Scientist: This site mixes exposed charges and polar backbone with a patch of nonpolar side chains. How does a binder satisfy both? The target is a PDZ domain-containing protein from a Deltaproteobacteria bacterium.

Target sequence: MEYPITPTDLRNLMSGEGGVDLERIVENGKQVAMRVVGVSPGTTAARLGARNGDTIETINDMPLSSVAEAYRIAAAVAKEPRIVIKGKRGDEPYETVLRFQA

Starting nanobody: QVQLVESGGSLVQPGGSLRLSCAASGRTSSIVRVGWFRQAPGKEREFVAAIKWSSGSTNYADSAKGRFTLSRDNTKNTVYLQMNSLKPDDTAVYYCAALLLPFSDRYEDLYEYWGQGTQVTVSS

Modelled complex:
């Protein structure tokens, strides 16, 4: 799925007012993904295709392998023309593309 | 860099009240949430309450609901935890912590910055 996104949308998501929170998914003592929680109808996150229970494994091919990596990813994606989110919804792989206006 | 300083911890009698403060400095515009955690001797640190920095929206652990109120004063970059009807079980070191990404608020390992803690003792 592909969605247009504005800088204001990204700021809302990153500020915690965009209707998404993340929890760690840890396997064998290592973070392997993060889980989407807290999505409510009418929020920026809901409009951009987020669903509660989704996992996020990579963003722009960068693995969400630690809290520190999540901070590095957040800084990196602010400069990119698109943000590609990959993970699982239930047992199924999913991809969400957030595209900034050229 | 964010620095957090707690204050207000004291000795009180059961049924008493205290107000804890958490003063933030540095890159305070980057804060998403401030949370309060506590650790009693010999126990794991546990979530107490958290507040969203921009909206003031709050979330409480079951043990705090109805007794504790979390609020903020953005003009001073300070968060207040009003604790009423205190019980001996509330005895702990209380820590404030800050999240700078939209992480879930109750898991301590997601919080990047921590204060040094303030001791609350409730004893008869």
């Amino acid at each position: 799925m592909e969605y247009p996104i504005t800088p204001t949308d990204l700021r809302n998501l990153m500020s915690g007012e965009g209707g998404v929170d993340l929890e760690r998914i840890v396997e064998n003592g290592k973070q392997v993904a993060m889980r989407v929680v807290g999505v409510s109808p009418g929020t920026t996150a809901a409009r951009l295709g987020a669903r509660n229970g989704d996992t996020i494994e990579t963003i722009n091919d960068m693995p969400l392998s630690s809290v520190a990596e999540a901070y590095r990813i957040a800084a990196a994606v602010a400069k990119e023309p698109r943000i590609v989110i990959k993970g699982k919804r239930g047992d199924e792989p999913y991809e969400t593309v957030l595209r900034f206006q050229a | 860099q964010v620095q957090l300083v707690e204050s207000g911890g004291s000795l009180v009698q059961p049924g008493g009240s205290l107000r804890l403060s958490c003063a933030a400095s540095g890159r305070t515009s980057s804060i998403v949430r401030v949370g309060w955690f506590r650790q009693a001797p010999g126990k794991e640190r546990e979530f107490v309450a958290a507040i969203k920095w921009s909206s003031g929206s709050t979330n409480y652990a079951d043990s705090a609901k109805g007794r504790f109120t979390l609020s903020r004063d953005n003009t001073k970059n300070t968060v207040y935890l009003q604790m009423n009807s205190l019980k001996p079980d509330d005895t702990a070191v209380y820590y404030c912590a800050a999240l700078l990404l939209p992480f879930s608020d109750r898991y301590e390992d997601l919080y990047e910055y921590w204060g040094q803690g303030t001791q609350v003792t409730v004893s008869s």

Colleague: The structures and outcomes here are all computed, not measured. Numbering runs sequentially along each chain, without an antibody scheme. The binder's CDR1 and CDR2 loops meet the target around Ser15 to Glu17 and Asp21. CDR3 pairs with the strand at target Leu22 and reaches the helix bearing Tyr71. Each variant is compared with the working design, the best so far.

Scientist: Might changing binder Ser54 to Arg, in CDR2, be expected to weaken binding?

Colleague: No, it should bind better. The serine hydrogen-bonds to target Glu17, whereas arginine lies against both Ser15 and Glu17. Its reach and positive charge may suit this acidic loop. Arg54 enters the working design.

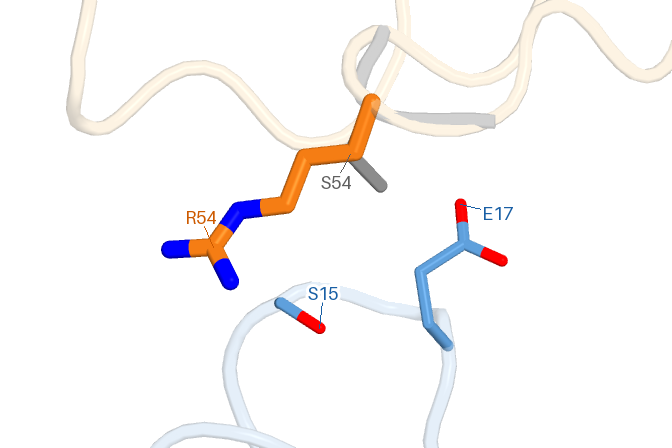
Binder Ser54 to Arg beside target Ser15 and Glu17, with the old side chain gray, the new one orange and target residues blue. Here and below, any dashes link polar atoms that lie close in one sampled model; the discussion ignores those that don't recur across predictions.

Scientist: Which way would Ser55 to Tyr with Glu112 to Leu move binding?

Colleague: Downward, in the prediction. Tyr55 touches target Glu17 but lacks the serine's hydrogen bonds to it. In CDR3, Leu112 stays against target Tyr71 without the glutamate's hydrogen bond. Binder Leu101 gains target Ala74, while Arg54 loses Ser15. The disturbed CDR2 contacts are a plausible cause, though the edits aren't separated.

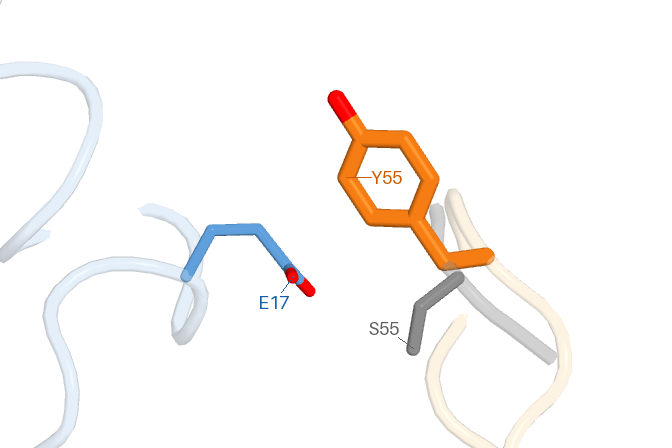
Binder Ser55 to Tyr beside target Glu17.

Scientist: What's the verdict on Asp109 to Met, in CDR3?

Colleague: Unfavourable, with far weaker predicted binding. Methionine still touches target Arg24 but cannot form the aspartate's salt bridge, which suggests that the charge pairing matters.

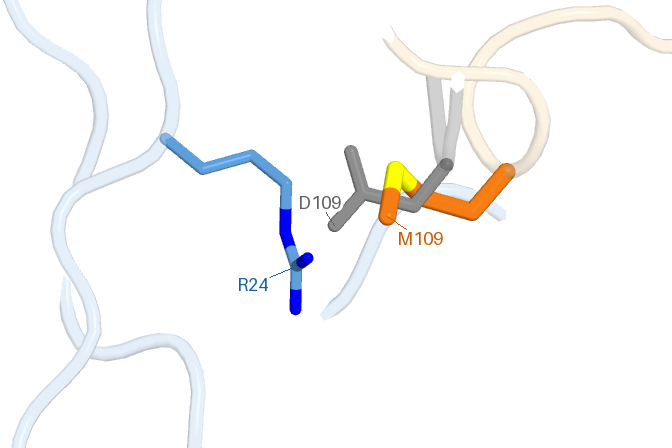
Binder Asp109 to Met beside target Arg24.

Scientist: Might Phe103 to Leu with Leu110 to Phe bind more poorly?

Colleague: No, better binding is expected. At binder position 103, leucine keeps target Leu22 and Met34 but gives up Val67, Ala70 and Tyr71. Phe110 retains target Arg24, adds Met34 and Val67, and hydrogen-bonds to Tyr71 through its backbone. Moving the ring may fill this nonpolar patch more comfortably. Both edits carry forward and share the credit.

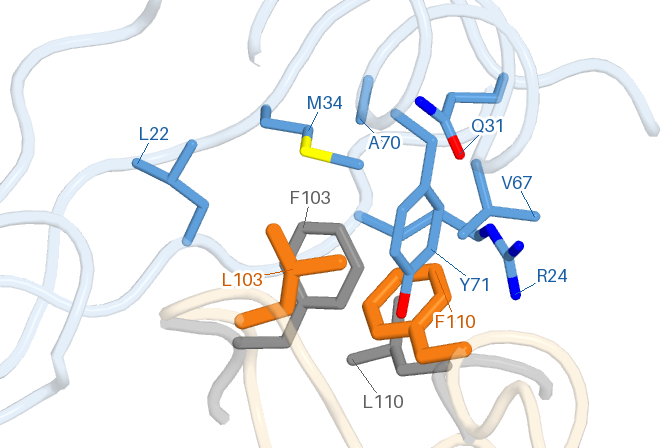
Binder Phe103 to Leu and Leu110 to Phe among target Leu22, Arg24, Met34, Val67 and Tyr71.

Scientist: In what direction, if any, would binder Val34 to Ile with Glu112 to Leu move binding?

Colleague: Upward, by the model. Position 34, in CDR1, makes no lasting target contact either way, and position 112 rests against target Tyr71 either way, so contacts don't explain the gain. Leucine may suit the ring better, but it also appeared in the poorer Tyr55 variant. The working design takes both edits.

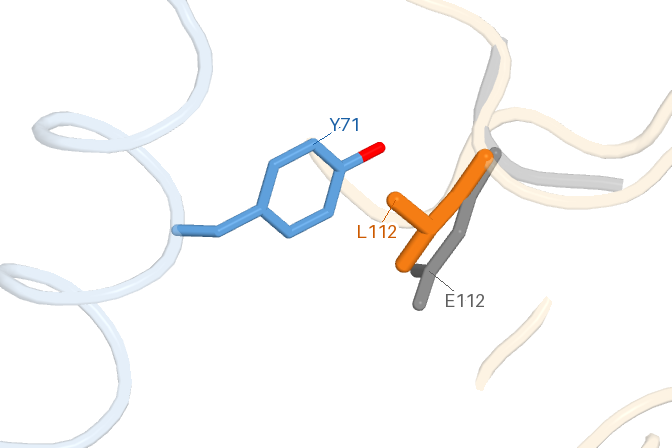
Binder Glu112 to Leu beside target Tyr71.

Scientist: And the verdict on Leu101 to Lys, in CDR3?

Colleague: Predicted binding is far weaker. Leucine nestles against target Ala70 and Tyr71, and with lysine the model cannot place the binder reliably. Burying a charge there is probably costly.

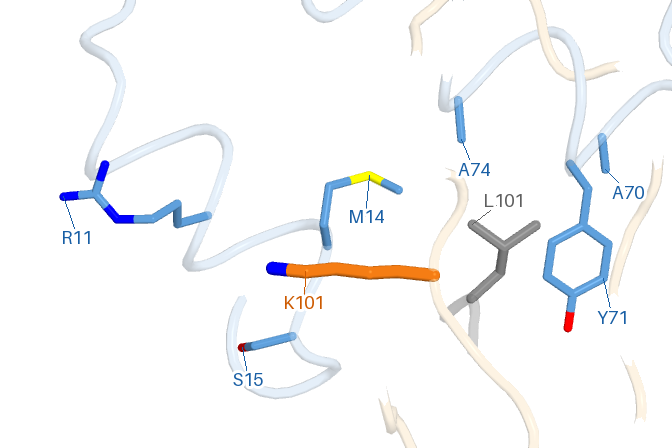
Binder Leu101 to Lys, overlaid on the earlier design's pose, near target Met14, Ala70, Tyr71 and Ala74.

Scientist: Would you expect Leu101 to Met with Leu103 to Phe to bind more poorly?

Colleague: Yes, poorer binding is expected. Met101 keeps target Tyr71 but trades Ala70 for Met14 and Ala74. Phe103 adds Ala70 and Tyr71 to its contacts with target Leu22 and Met34. Both remain nonpolar, so shape may be the difficulty.

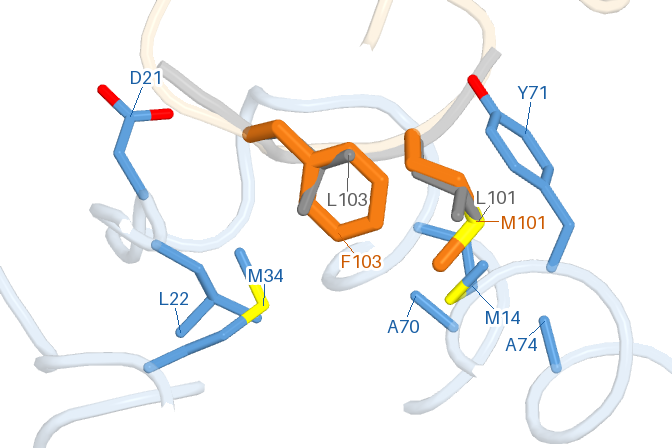
Binder Leu101 to Met and Leu103 to Phe among target Met14, Leu22, Met34, Ala70, Tyr71 and Ala74.

Scientist: Where would Arg106 to Asn, in CDR3, take binding?

Colleague: Downward, the prediction says. Arginine forms a salt bridge with target Glu23, while asparagine makes no steady contact. Binder Ser104 gains a hydrogen bond to the target's Leu22 backbone, apparently without compensating. Losing positive charge near an acidic residue may be the cost.

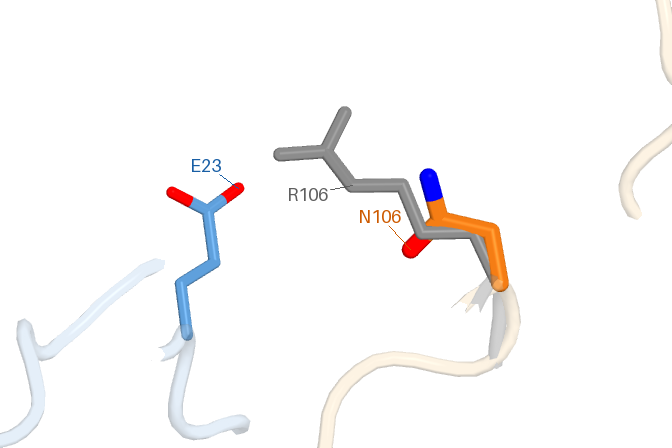
Binder Arg106 to Asn near target Glu23.

Scientist: What's the verdict on Leu103 to Tyr with Tyr107 to Gln?

Colleague: Unfavourable, with a large predicted loss. Tyr103 keeps target Leu22 and Met34 and adds Ala70, and Gln107 still touches Arg24. Binder Asp109 gains target Val67, but Arg106 loses its bridge to Glu23. A hydroxyl in the nonpolar patch could be responsible, as could removing the ring beside Arg24.

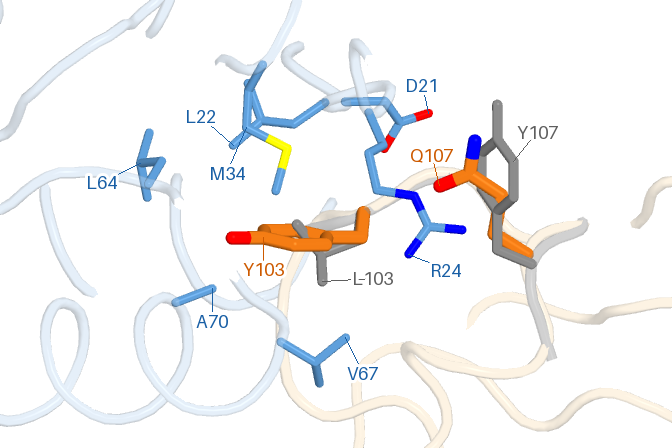
Binder Leu103 to Tyr and Tyr107 to Gln near target Leu22, Arg24, Met34 and Ala70.

Scientist: Might Lys52 to Gly, in CDR2, weaken binding?

Colleague: Yes, it should. Lysine hydrogen-bonds to the backbone of target Gly16, which glycine cannot reach. Binder Ser55 also loses its hydrogen bonds to target Glu17, although Arg54 gains a salt bridge there. The lysine may help hold these loops in register.

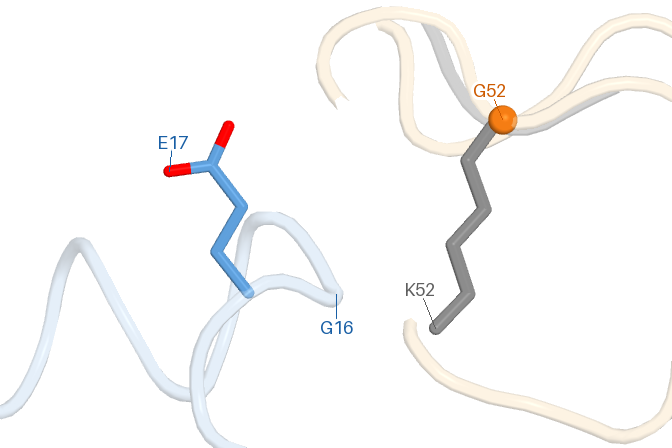
Binder Lys52 to Gly near target Gly16 and Glu17.

Scientist: Which way would Lys52 to Arg with Arg106 to Asn move it?

Colleague: Downward, as modelled. Arg52 keeps the bond to target Gly16 and bridges to Asp21, but binder Arg33 loses its own bridge to Asp21. Asn106 again gives up target Glu23. Binder Ser104 trades Glu23 for a hydrogen bond to Leu22, and Phe110 loses target Met34. Asn106 is unfavourable alone, so Arg52 need not be to blame.

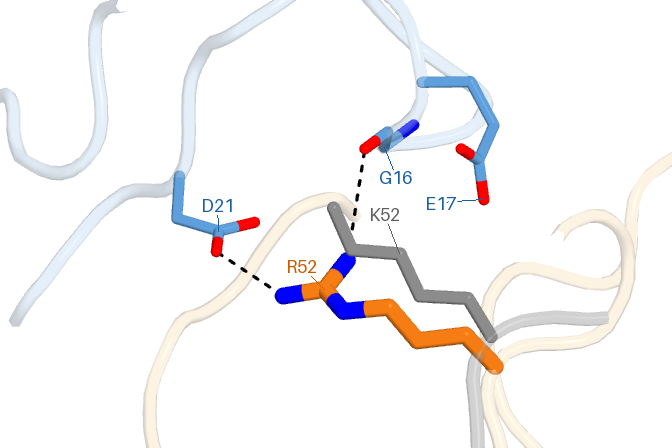
Binder Lys52 to Arg near target Gly16, Glu17 and Asp21.

Scientist: How do you judge Val32 to His, in CDR1, with Leu101 to Phe?

Colleague: Binding is predicted to be much weaker. His32 spreads from target Ser15 to Met14 and Gly16. Phe101 adds target Met14, Leu22 and Ala74, and binder Pro102 gains Val20. Yet binder Lys52 and Ser55 lose hydrogen bonds to Gly16 and Glu17, and Tyr107 leaves Arg24. The added bulk may displace the surrounding loops.

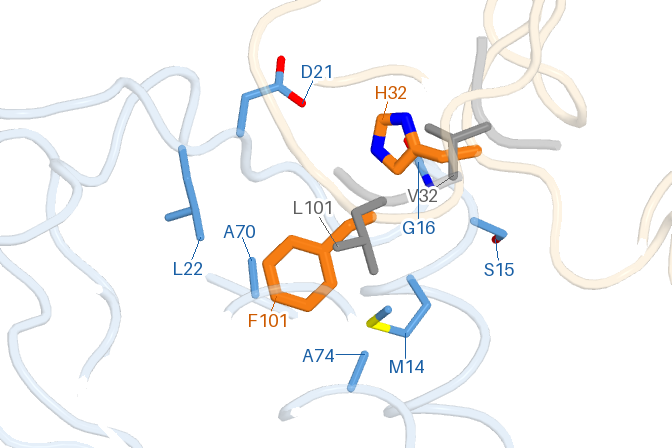
Binder Val32 to His and Leu101 to Phe near target Met14, Ser15, Gly16, Leu22, Ala70 and Ala74.

Scientist: Might Leu101 to Trp, on its own, bind more poorly?

Colleague: Yes, far poorer binding is expected. Tryptophan keeps target Tyr71 and reaches Met14 and Ala74, but loses Ala70. Together with the other replacements, this suggests a space that fits leucine's size and branching.

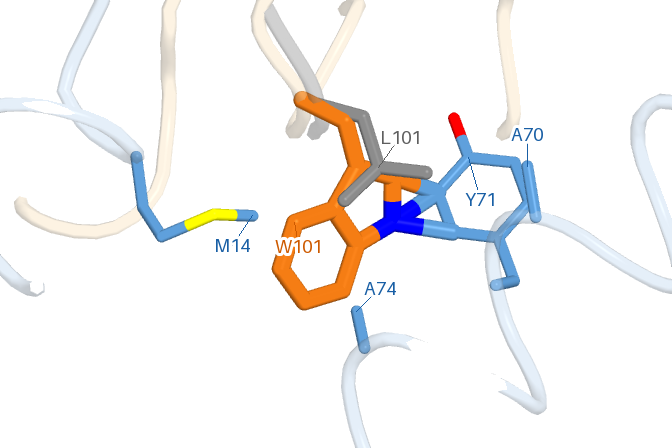
Binder Leu101 to Trp among target Met14, Ala70, Tyr71 and Ala74.

Scientist: In what direction would Arg54 to Ser with Phe110 to Asp move binding?

Colleague: Steeply downward, in the prediction. Ser54 regains a hydrogen bond to target Glu17 but loses Ser15, undoing a favourable edit. Asp110 bridges to target Arg24 and still touches Val67, but loses Met34 and Tyr71. Binder Arg106 also loses its Glu23 bridge. A new charge pair probably cannot replace the ring's nonpolar cover.

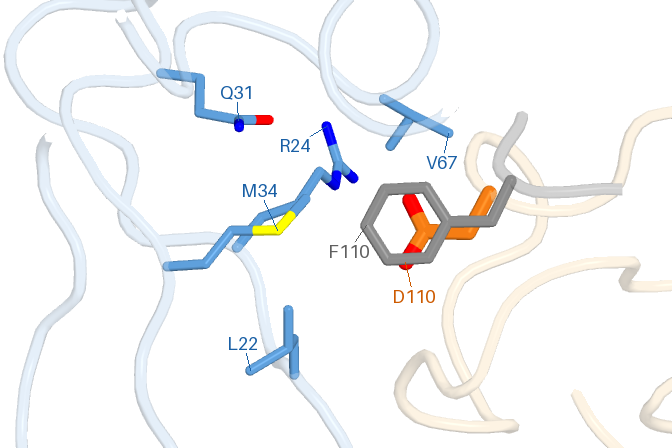
Binder Phe110 to Asp near target Arg24, Met34 and Val67.

Scientist: What's the verdict on Glu108 to Pro, in CDR3?

Colleague: Neutral, with predicted binding about unchanged. Neither residue steadily touches the target, and the loop seems to tolerate proline's rigidity. The working design keeps Glu108.

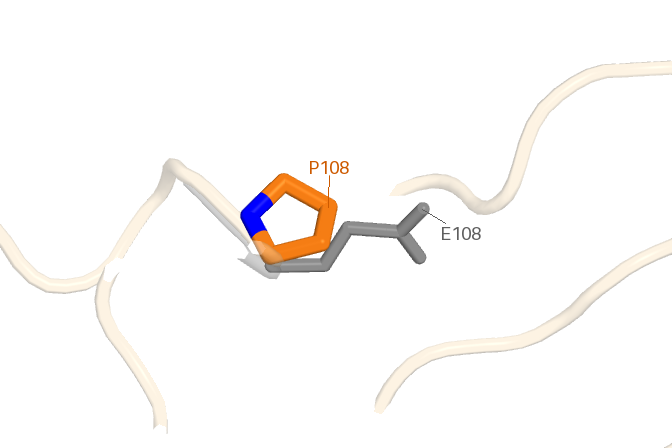
Binder Glu108 to Pro, with no target residue close enough to draw.

Scientist: Might Val32 to Leu with Ser55 to Thr weaken binding?

Colleague: Yes, and greatly, by the model. Leu32 adds target Met14 to Ser15, while Thr55 only grazes Glu17 and loses the serine's hydrogen bonds. Binder Lys52, Arg106 and Tyr107 also lose their holds on target Gly16, Glu23 and Arg24, respectively. Even modest extra bulk may shift the binder here, though either edit could be responsible.

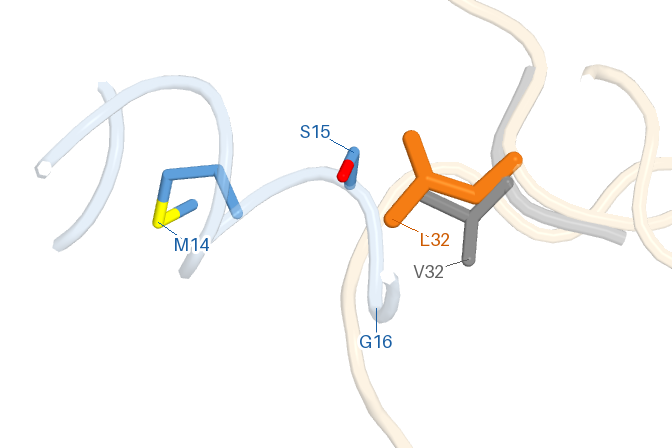
Binder Val32 to Leu near target Met14, Ser15 and Gly16.

Scientist: Where would Arg33 to Gly with Leu100 to Ile take binding?

Colleague: Far downward, as computed. Gly33 removes CDR1's salt bridge with target Asp21, and binder Lys52 takes up that partner while losing Gly16. In CDR3, Ile100 still touches target Tyr71, but its backbone no longer hydrogen-bonds to it, perhaps because isoleucine branches so near the main chain. Both losses could contribute.

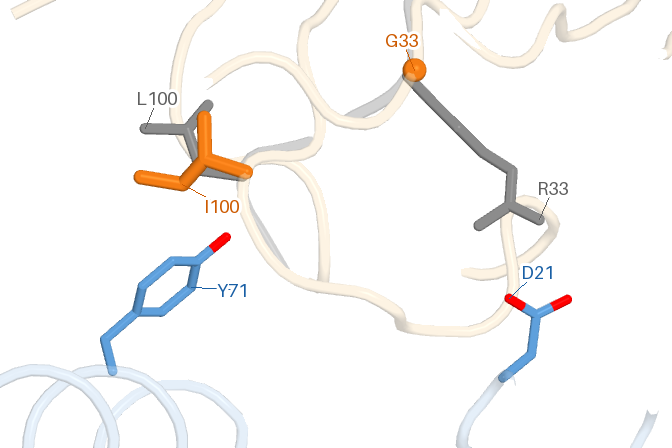
Binder Arg33 to Gly and Leu100 to Ile near target Asp21 and Tyr71.

Scientist: And the verdict on Lys52 to Pro with Arg106 to Gly?

Colleague: Unfavourable, with weaker predicted binding. The links to target Gly16 and Glu23 disappear, as does binder Ser55's backbone bond to Glu17, while Ser104 gains a hydrogen bond to Leu22. This fits the earlier losses on removing either positive charge.

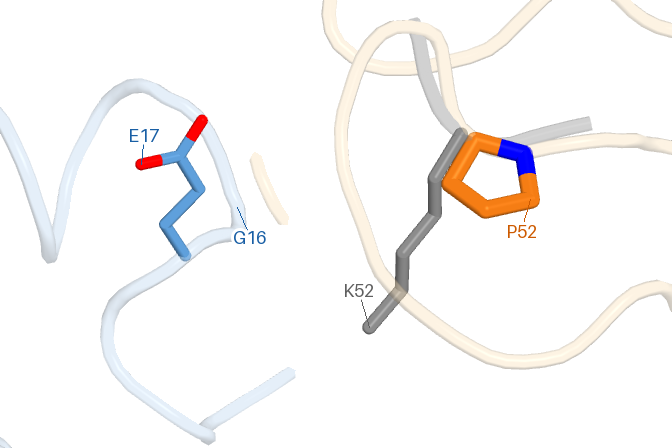
Binder Lys52 to Pro near target Gly16 and Glu17.

Scientist: Might Arg106 to Lys be expected to bind more poorly?

Colleague: No, binding should be similar, although lysine forms no steady bridge with target Glu23. Since asparagine fares worse, positive charge nearby may matter more than a fixed pairing. Arg106 stays.

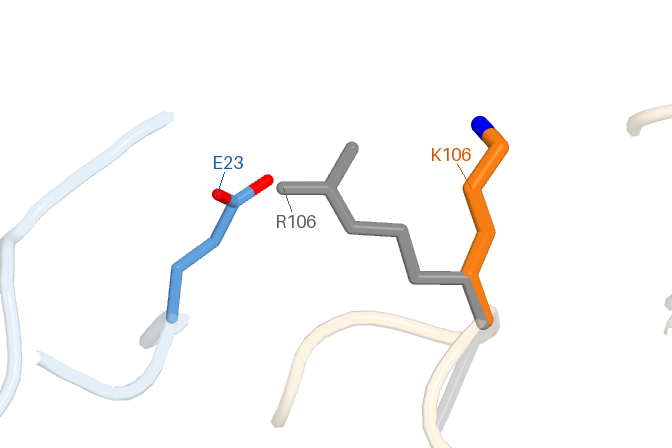
Binder Arg106 to Lys near target Glu23.

Scientist: Which design comes out best overall?

Colleague: The one carrying Val34 to Ile, Ser54 to Arg, Phe103 to Leu, Leu110 to Phe and Glu112 to Leu. It is predicted to bind far better than the start, with a confidently modelled interface.

Final nanobody: QVQLVESGGSLVQPGGSLRLSCAASGRTSSIVRIGWFRQAPGKEREFVAAIKWRSGSTNYADSAKGRFTLSRDNTKNTVYLQMNSLKPDDTAVYYCAALLLPLSDRYEDFYLYWGQGTQVTVSS

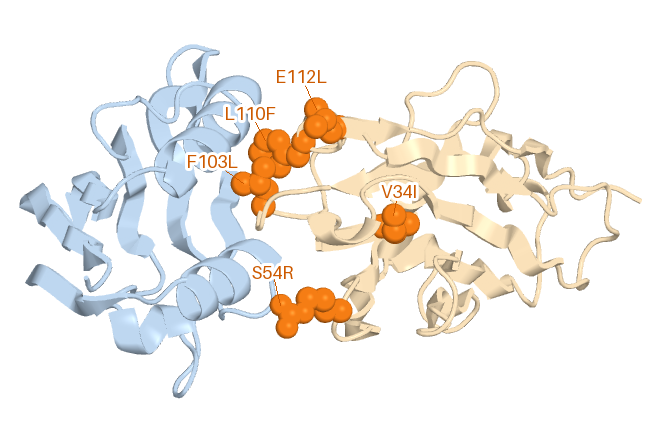
The final complex, with the target pale blue, the binder pale orange and side chains that differ from the start as orange spheres.

Scientist: So what does this target want from a binder?

Colleague: The predictions favor a closely fitted nonpolar centre. Binder Leu101 sits against target Ala70 and Tyr71, Leu103 against Leu22 and Met34, and Phe110 across Arg24, Met34 and Val67. Binder Leu100 and Leu112 flank Tyr71, while Pro102 and Ser104 pair backbone to backbone with Leu22.

Around that centre, they favor complementary polar groups: binder Asp109 for target Arg24, Arg33 for Asp21, Lys52 for the Gly16 backbone, Arg54 and a small Ser55 for Glu17, and arginine or lysine at 106 near Glu23. They argue against charge or large rings at 101 and against neutralising 109. Less certainly, since those edits come in pairs, they disfavor extra bulk at 32, 55 or 103 and an acid at 110. Touching more of the target is no advantage in itself when the fit or the surrounding polar bonds suffer.